The starting design is a 90-residue minibinder that lays an N-terminal loop and two helices against an NFACT RNA-binding domain-containing protein from Bacilli.

Target: MASDGKTIILVGRNNLQNDELTFKIAKKDELWFHAKDIPGSHVVITGNLNPSDEVKTDAAELAAYYSKARFSNLVQVDMIEAKKLNKPTGGKPGFVTYTGQKTLRVTPEEEKIKAMKLTD

Starting design: MRFEGRVKGLSPEAKRIWFEIEDEFNDLGDEIADAGFWDLDMEADEAFTDLMMEVEKKPKTDELYKQAKKEAEKILKEFRKIFKEKLKNQ

Predicted complex (target, then binder):
């Protein structure tokens, strides 16, 4: 997935990818993003433990765009450190539980999303 | 960057096939989601997940993945048929 030329943001495009991203790739202190209470992709900011507010907004917009709320304004997106995520025993790939998240409100902008794509 | 954890240790041919299957399901899912049929998109993702998890339970030979590709094409054909019908009914 696209980056701002410095920070790489990863987006799971299916539940197998979401599971691998969240539980195998994301490092404990990296920030994870997901549209609140609706189906959607998991998003992780990699390699940057102190991302700017702009990069956090970029990640939240990606989570909103790749969710059931893609066409909505002011989508709620949860942000939390990966170490605080739990994979329920016997849960399907990509299923997580968590508490202690911070919630952002973003409106995904398709032109910005397209500009962030760097590789397939 | 690709997510390579589930293809680790596969032959180049099996790895190529695995990614081909994933790419086809993801591309179809994007089309379905763009049309607003999110429930159908979730069903397609679940079908891909179920197929590949069953494949992962078996000895990982090139023949296994060739058969998995044939099964994936059958599944994709069914989802494309359902998607086309939903578009007609809009």
């Amino acid at each position: 997935m696209a980056s701002d030329g410095k920070t790489i943001i990863l987006v799971g495009r299916n539940n197998l990818q979401n599971d691998e991203l969240t539980f195998k790739i994301a490092k404990k202190d990296e920030l994870w993003f997901h549209a609140k209470d609706i189906p959607g992709s998991h998003v992780v900011i990699t390699g940057n433990l102190n991302p700017s507010d702009e990069v956090k907004t970029d990640a939240a917009e990606l989570a909103a765009y790749y969710s059931k709320a893609r066409f909505s304004n002011l989508v709620q997106v949860d942000m939390i450190e990966a170490k605080k995520l739990n994979k329920p025993t016997g849960g399907k790939p990509g299923f997580v539980t968590y508490t202690g998240q911070k919630t952002l409100r973003v409106t995904p902008e398709e032109e910005k999303i397209k500009a962030m794509k760097l590789t397939d | 960057m690709r997510f390579e954890g589930r293809v680790k240790g596969l032959s180049p041919e099996a790895k190529r096939i695995w990614f081909e299957i994933e790419d086809e399901f993801n591309d179809l899912g994007d089309e379905i989601a763009d049309a607003g049929f999110w429930d159908l998109d979730m069903e397609a993702d679940e079908a891909f997940t179920d197929l590949m998890m069953e494949v992962e339970k078996k000895p990982k030979t090139d023949e296994l993945y060739k058969q998995a590709k044939k099964e994936a094409e059958k599944i994709l054909k069914e989802f494309r048929k359902i998607f086309k019908e939903k578009l007609k009914n809009q």

The binder's loop rests on the target's helix around Glu20. Helix 1 reaches the target's Arg13, Asn14, Gln17 and Arg70, while helix 2 runs past its Asn15, Leu16, Pro39, Lys68 and Pro93. All structures and outcomes here are computed, and none has been checked by experiment. Edited residues always belong to the binder, and their contact partners to the target.

Q: Arg6 forms a salt bridge with Asp19 and touches Leu16, while Glu22 hydrogen-bonds to Asn14 and Gln17. What does R6Q/E22Q do?

A: It is predicted to bind worse than the start, with no reliable placement on the target. Glutamine keeps polarity but drops the charge, which may matter at either site.

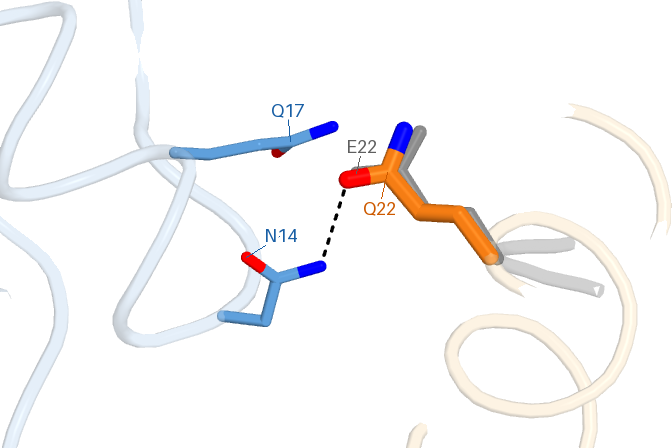
E22Q beside the target's Asn14 and Gln17, with the old side chain gray, the new one orange and target residues blue. Throughout, dashed lines are the polar contacts of just the one model drawn; the discussion ignores those that don't recur across predictions.

Q: The loop's Phe3 nestles against Gln17, Glu20, Leu21 and Ile25. How does F3V/E22F fare, replacing both it and the hydrogen-bonding Glu22?

A: It scores far below the start, and its position is uncertain. Valine probably underfills the ring's space, and phenylalanine cannot make glutamate's hydrogen bonds.

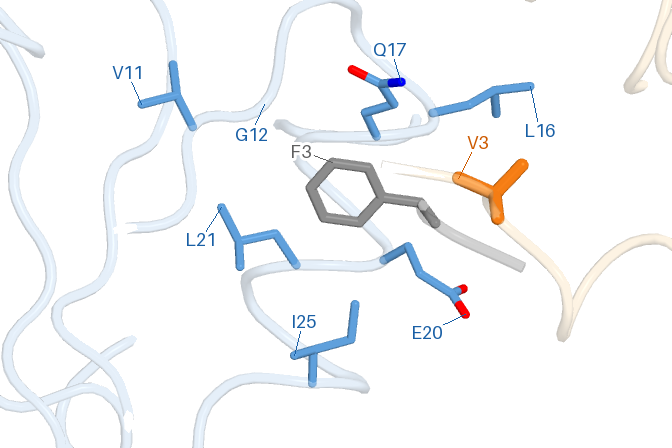
F3V amid target residues including Gln17, Glu20, Leu21 and Ile25.

Q: Asn26 lies against Arg13 and hydrogen-bonds to Asn14, and Trp38 covers Ser67 and Lys68. What follows from N26Y/W38D?

A: The pair is expected to reduce affinity. No dependable pose emerges, but crowding at 26 or lost aromatic surface at 38 could be responsible.

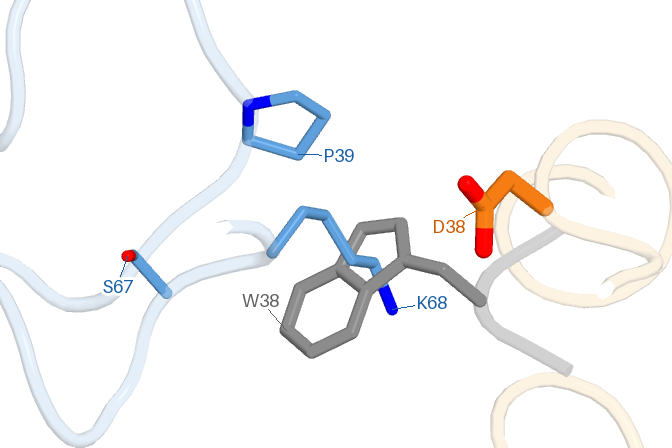
W38D near the target's Pro39, Ser67 and Lys68.

Q: Thr49 touches Leu16 and Pro93, and Phe3 sits by Leu21 and Ile25. What about F3Y/T49E?

A: Predicted binding is much worse, and the arrangement is unresolved. Both edits bring polar groups to greasy surfaces, where shedding water may be costly.

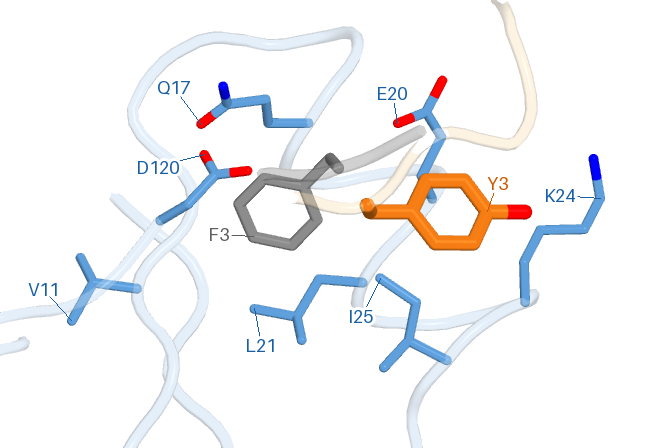
F3Y with the target's Gln17, Glu20, Leu21, Ile25 and neighbors.

Q: F3S/N26Y shrinks the ring beside Leu21 and enlarges Asn14's hydrogen-bond partner. How does it compare?

A: This round scores far below the start, again without a trustworthy pose. Serine likely leaves Phe3's space empty, though Tyr26 may share the blame.

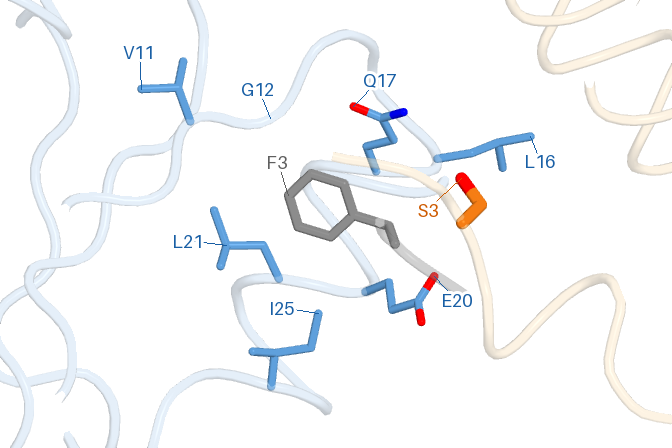
F3S facing target residues including Gln17, Leu21 and Ile25.

Q: Glu22 bonds to Asn14 and Gln17, and Asp34 pairs with Arg70. What happens with E22R/D34A?

A: A large drop in affinity is expected, and the binder finds no convincing position. Removing acids and adding a positive charge plausibly suits this arginine-bearing face poorly.

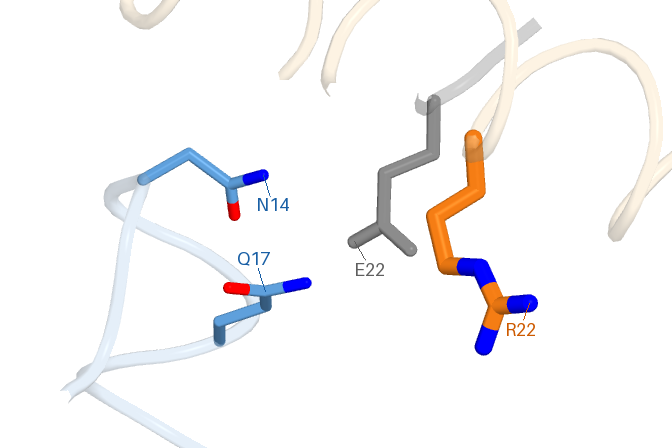
E22R next to the target's Asn14 and Gln17.

Q: Asp30 forms a salt bridge with Arg13, and Met53 touches Leu16 and Pro93. Where does D30E/M53L land?

A: It scores above the start and becomes the working design. Glu30 pairs with Arg70 instead, and Leu53 keeps only Pro93. Glutamate's extra reach may help, although the edits are not separated.

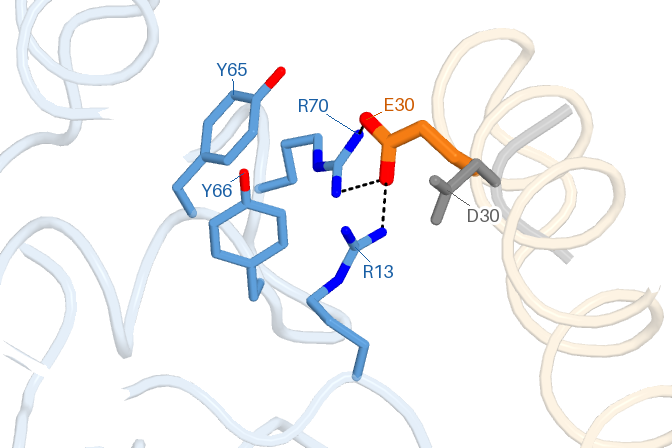
D30E among the target's Arg13, Tyr65, Tyr66 and Arg70.

Q: With Glu30 now bridging to Arg70 and Phe3 still against Leu21 and Ile25, what does F3R/E30Y bring?

A: It is predicted to bind far worse than the working design. The pose is unclear, but a charge on nonpolar surface and a forfeited salt bridge are both plausible costs.

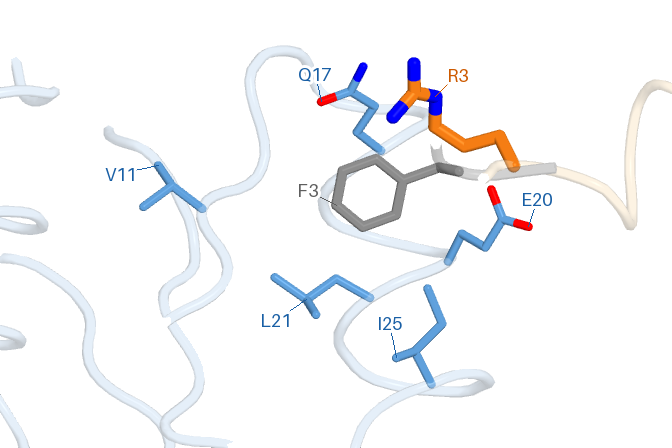
F3R alongside the target's Val11, Gln17, Glu20, Leu21 and Ile25.

Q: Met1 leans on Leu10, and Met42 on Pro39. What is the effect of M1Q/M42E?

A: The pair scores about level with the working design and is not kept. Gln1 has no lasting contact, while Glu42 still meets Pro39, suggesting that neither methionine is essential.

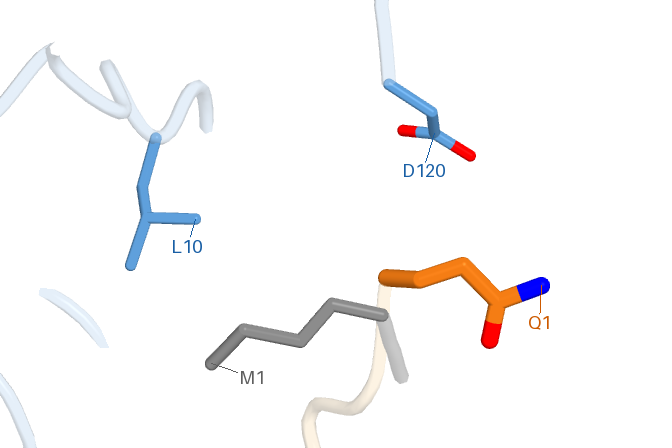
M1Q near the target's Leu10 and Asp120.

Q: Asp41 has no consistent partner, while Met42 rests on Pro39. How does D41R/M42E do?

A: It is expected to enhance affinity, and both edits carry forward. Arg41 hydrogen-bonds to the backbone of Arg13, Glu42 stays on Pro39, and the binder's Trp38 gains Tyr66. Since M42E changed little alongside M1Q, the long arginine is the likelier contributor.

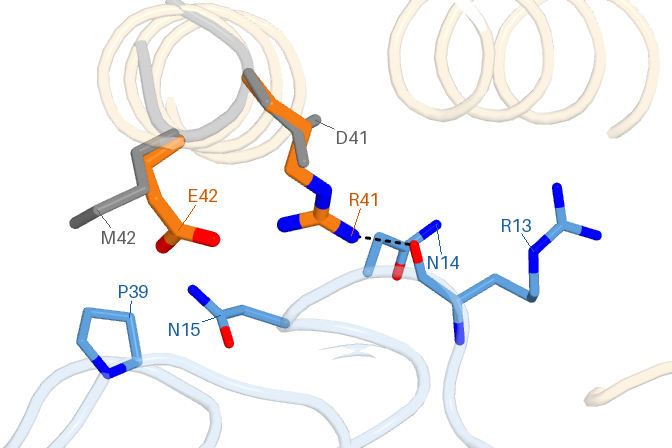
D41R/M42E beside the target's Arg13, Asn14, Asn15 and Pro39.

Q: Glu30 pairs with Arg70, and Trp38 spans Tyr66, Ser67 and Lys68. What comes of E30N/W38Q?

A: The result scores below the working design. Asn30 holds no partner, Gln38 retains only Lys68, and the binder's Asn26 slips off Arg13. Lost charge pairing and thinner packing may both count.

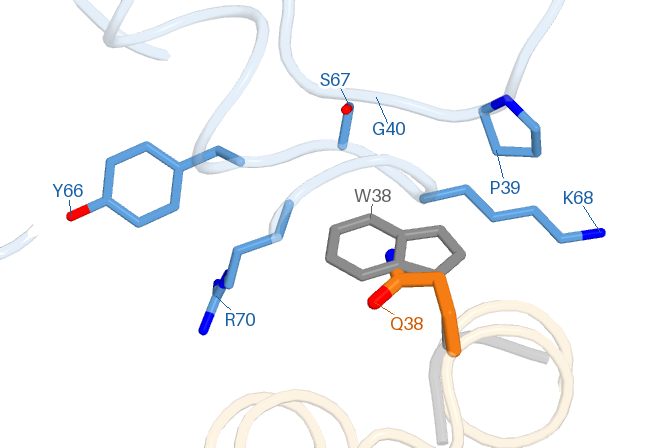
W38Q with target residues including Tyr66, Ser67 and Lys68.

Q: Met1 currently has no stable contact, and Glu30 reaches Arg70. What does M1L/E30D change?

A: Predicted binding becomes far worse. Leu1 is also unengaged, and Asp30 returns to Arg13. This hints that Arg70 is the preferable partner, but the contacts do not explain so large a drop.

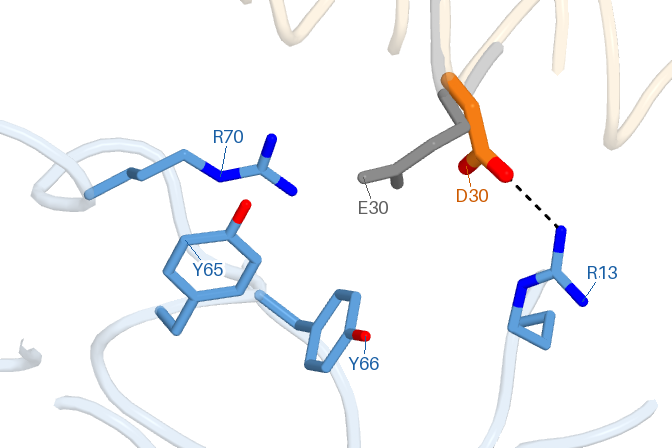
E30D near the target's Arg13 and Arg70.

Q: Asp34 bridges to Arg70, while Asp45 sits on Asn14 and hydrogen-bonds to Asn15's side chain and backbone. What about D34Y/D45E?

A: Expected affinity is essentially unchanged, so the working design stays. Glu45 preserves those contacts, and Tyr34 touches and hydrogen-bonds to Glu110, perhaps offsetting the lost bridge. The binder's Met1 regains Leu10, while its Thr49 leaves Pro93.

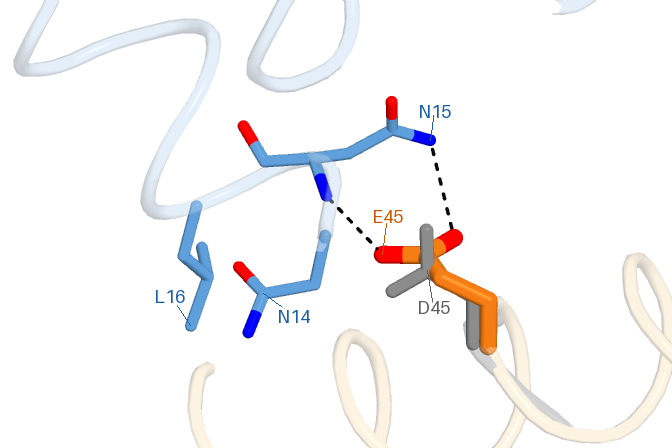
D45E against the target's Asn14, Asn15 and Leu16.

Q: Glu30 and Asp34 both pair with Arg70. How does E30D/D34N fare?

A: It is predicted to bind worse. Asp30 turns to Arg13, and Asn34 offers Arg70 only a hydrogen bond. The binder's Asp27 picks up Arg13 and its Met1 touches Leu10, apparently too little to replace the charge pairing at Arg70.

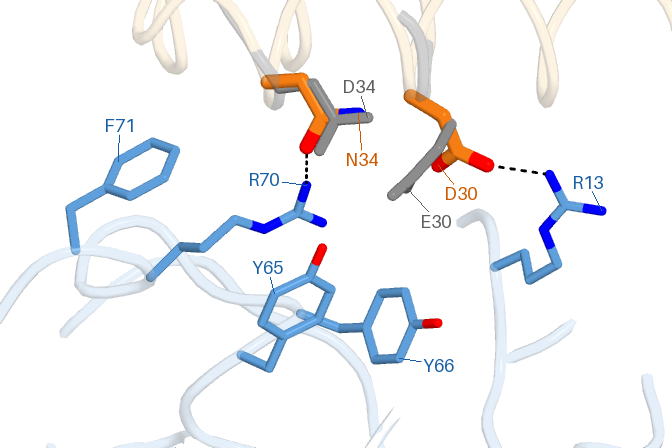
E30D/D34N with target residues including Arg13 and Arg70.

Q: Glu4 hydrogen-bonds to Glu20 through its backbone, and Glu42 lies on Pro39. What does E4D/E42Q do?

A: It scores much the same and is set aside. Both contacts persist, though Asp4 puts its charge near the similarly charged Glu20. Neither contact seems to need glutamate specifically.

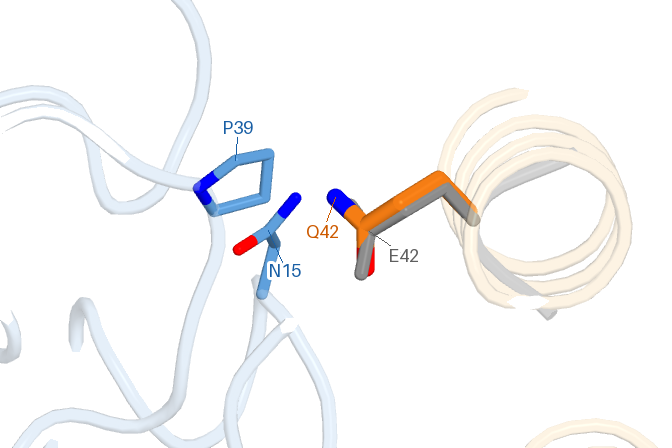
E42Q by the target's Asn15 and Pro39.

Q: Trp18 only grazes Leu16, and Trp38 covers Tyr66, Ser67 and Lys68. What follows from W18Y/W38Y?

A: The pair scores above the working design and replaces it. Tyr18 remains marginal, while Tyr38 trades Tyr66 for Pro39. The binder's Asp27 gains Arg13, and its Met52 meets Leu16 as its Arg6 withdraws. Smaller rings may let the helices settle closer, but neither edit can be credited alone.

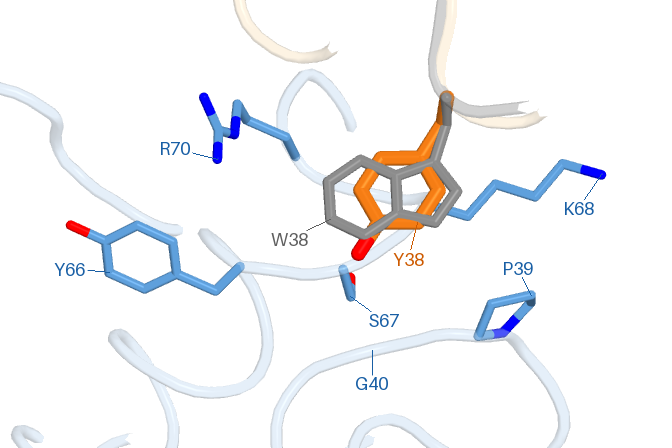
W38Y among target residues including Pro39, Ser67 and Lys68.

Q: Arg6 now just brushes Leu16, Asp19 and Glu20, and Tyr18 skims Leu16. How does R6M/Y18M compare?

A: It is expected to reduce affinity sharply. Met6 settles on Leu16, Met18 loses touch, and the binder's Leu53 leaves Pro93. These small shifts hardly explain the loss, though Arg6's charge or Tyr18's support of the fold might matter.

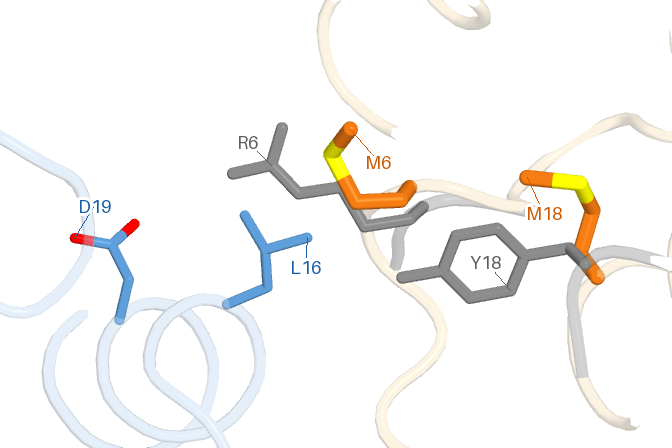
R6M/Y18M near the target's Leu16 and Asp19.

The best design overall carries W18Y/D30E/W38Y/D41R/M42E/M53L. It scores far above the start, and its interface is predicted with confidence.

Final design: MRFEGRVKGLSPEAKRIYFEIEDEFNDLGEEIADAGFYDLREEADEAFTDLMLEVEKKPKTDELYKQAKKEAEKILKEFRKIFKEKLKNQ

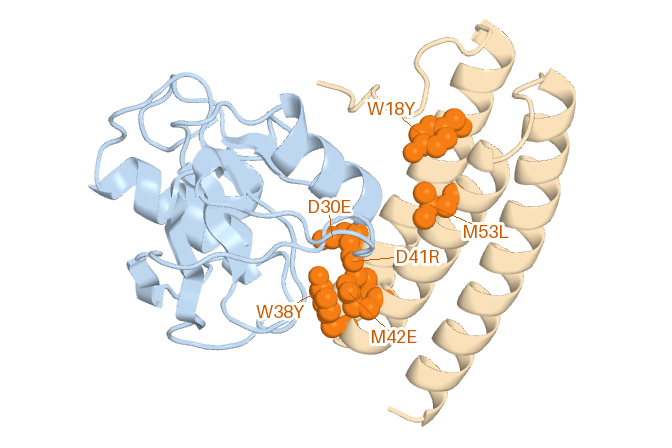
The final complex, with the target pale blue, the binder pale orange and side chains changed from the start as orange spheres.

The predictions favor phenylalanine at binder position 3, against the target's Leu21 and Ile25, and a hydrogen-bonding network from binder Glu22, Asn26 and an acid at 45 to the target's Asn14, Asn15 and Gln17. They favor acids facing the target's basic residues, especially glutamate at 30 for Arg70, supported by binder Asp34, with Asp27, Asp39 and Glu46 meeting the target's Arg13, Lys68 and Lys92. On helix 2, the preferred design has an aromatic ring at 38, arginine at 41 reaching the target's backbone, and uncharged packing from 48, 49, 52 and 53 across the target's Leu16 and Pro93. Binder position 42 appears tolerant.

The changes to avoid, all judged from paired edits, are replacing the binder's Phe3, Glu22, Asn26 or Arg6, shortening or neutralizing its Glu30, and giving up the ring at 38.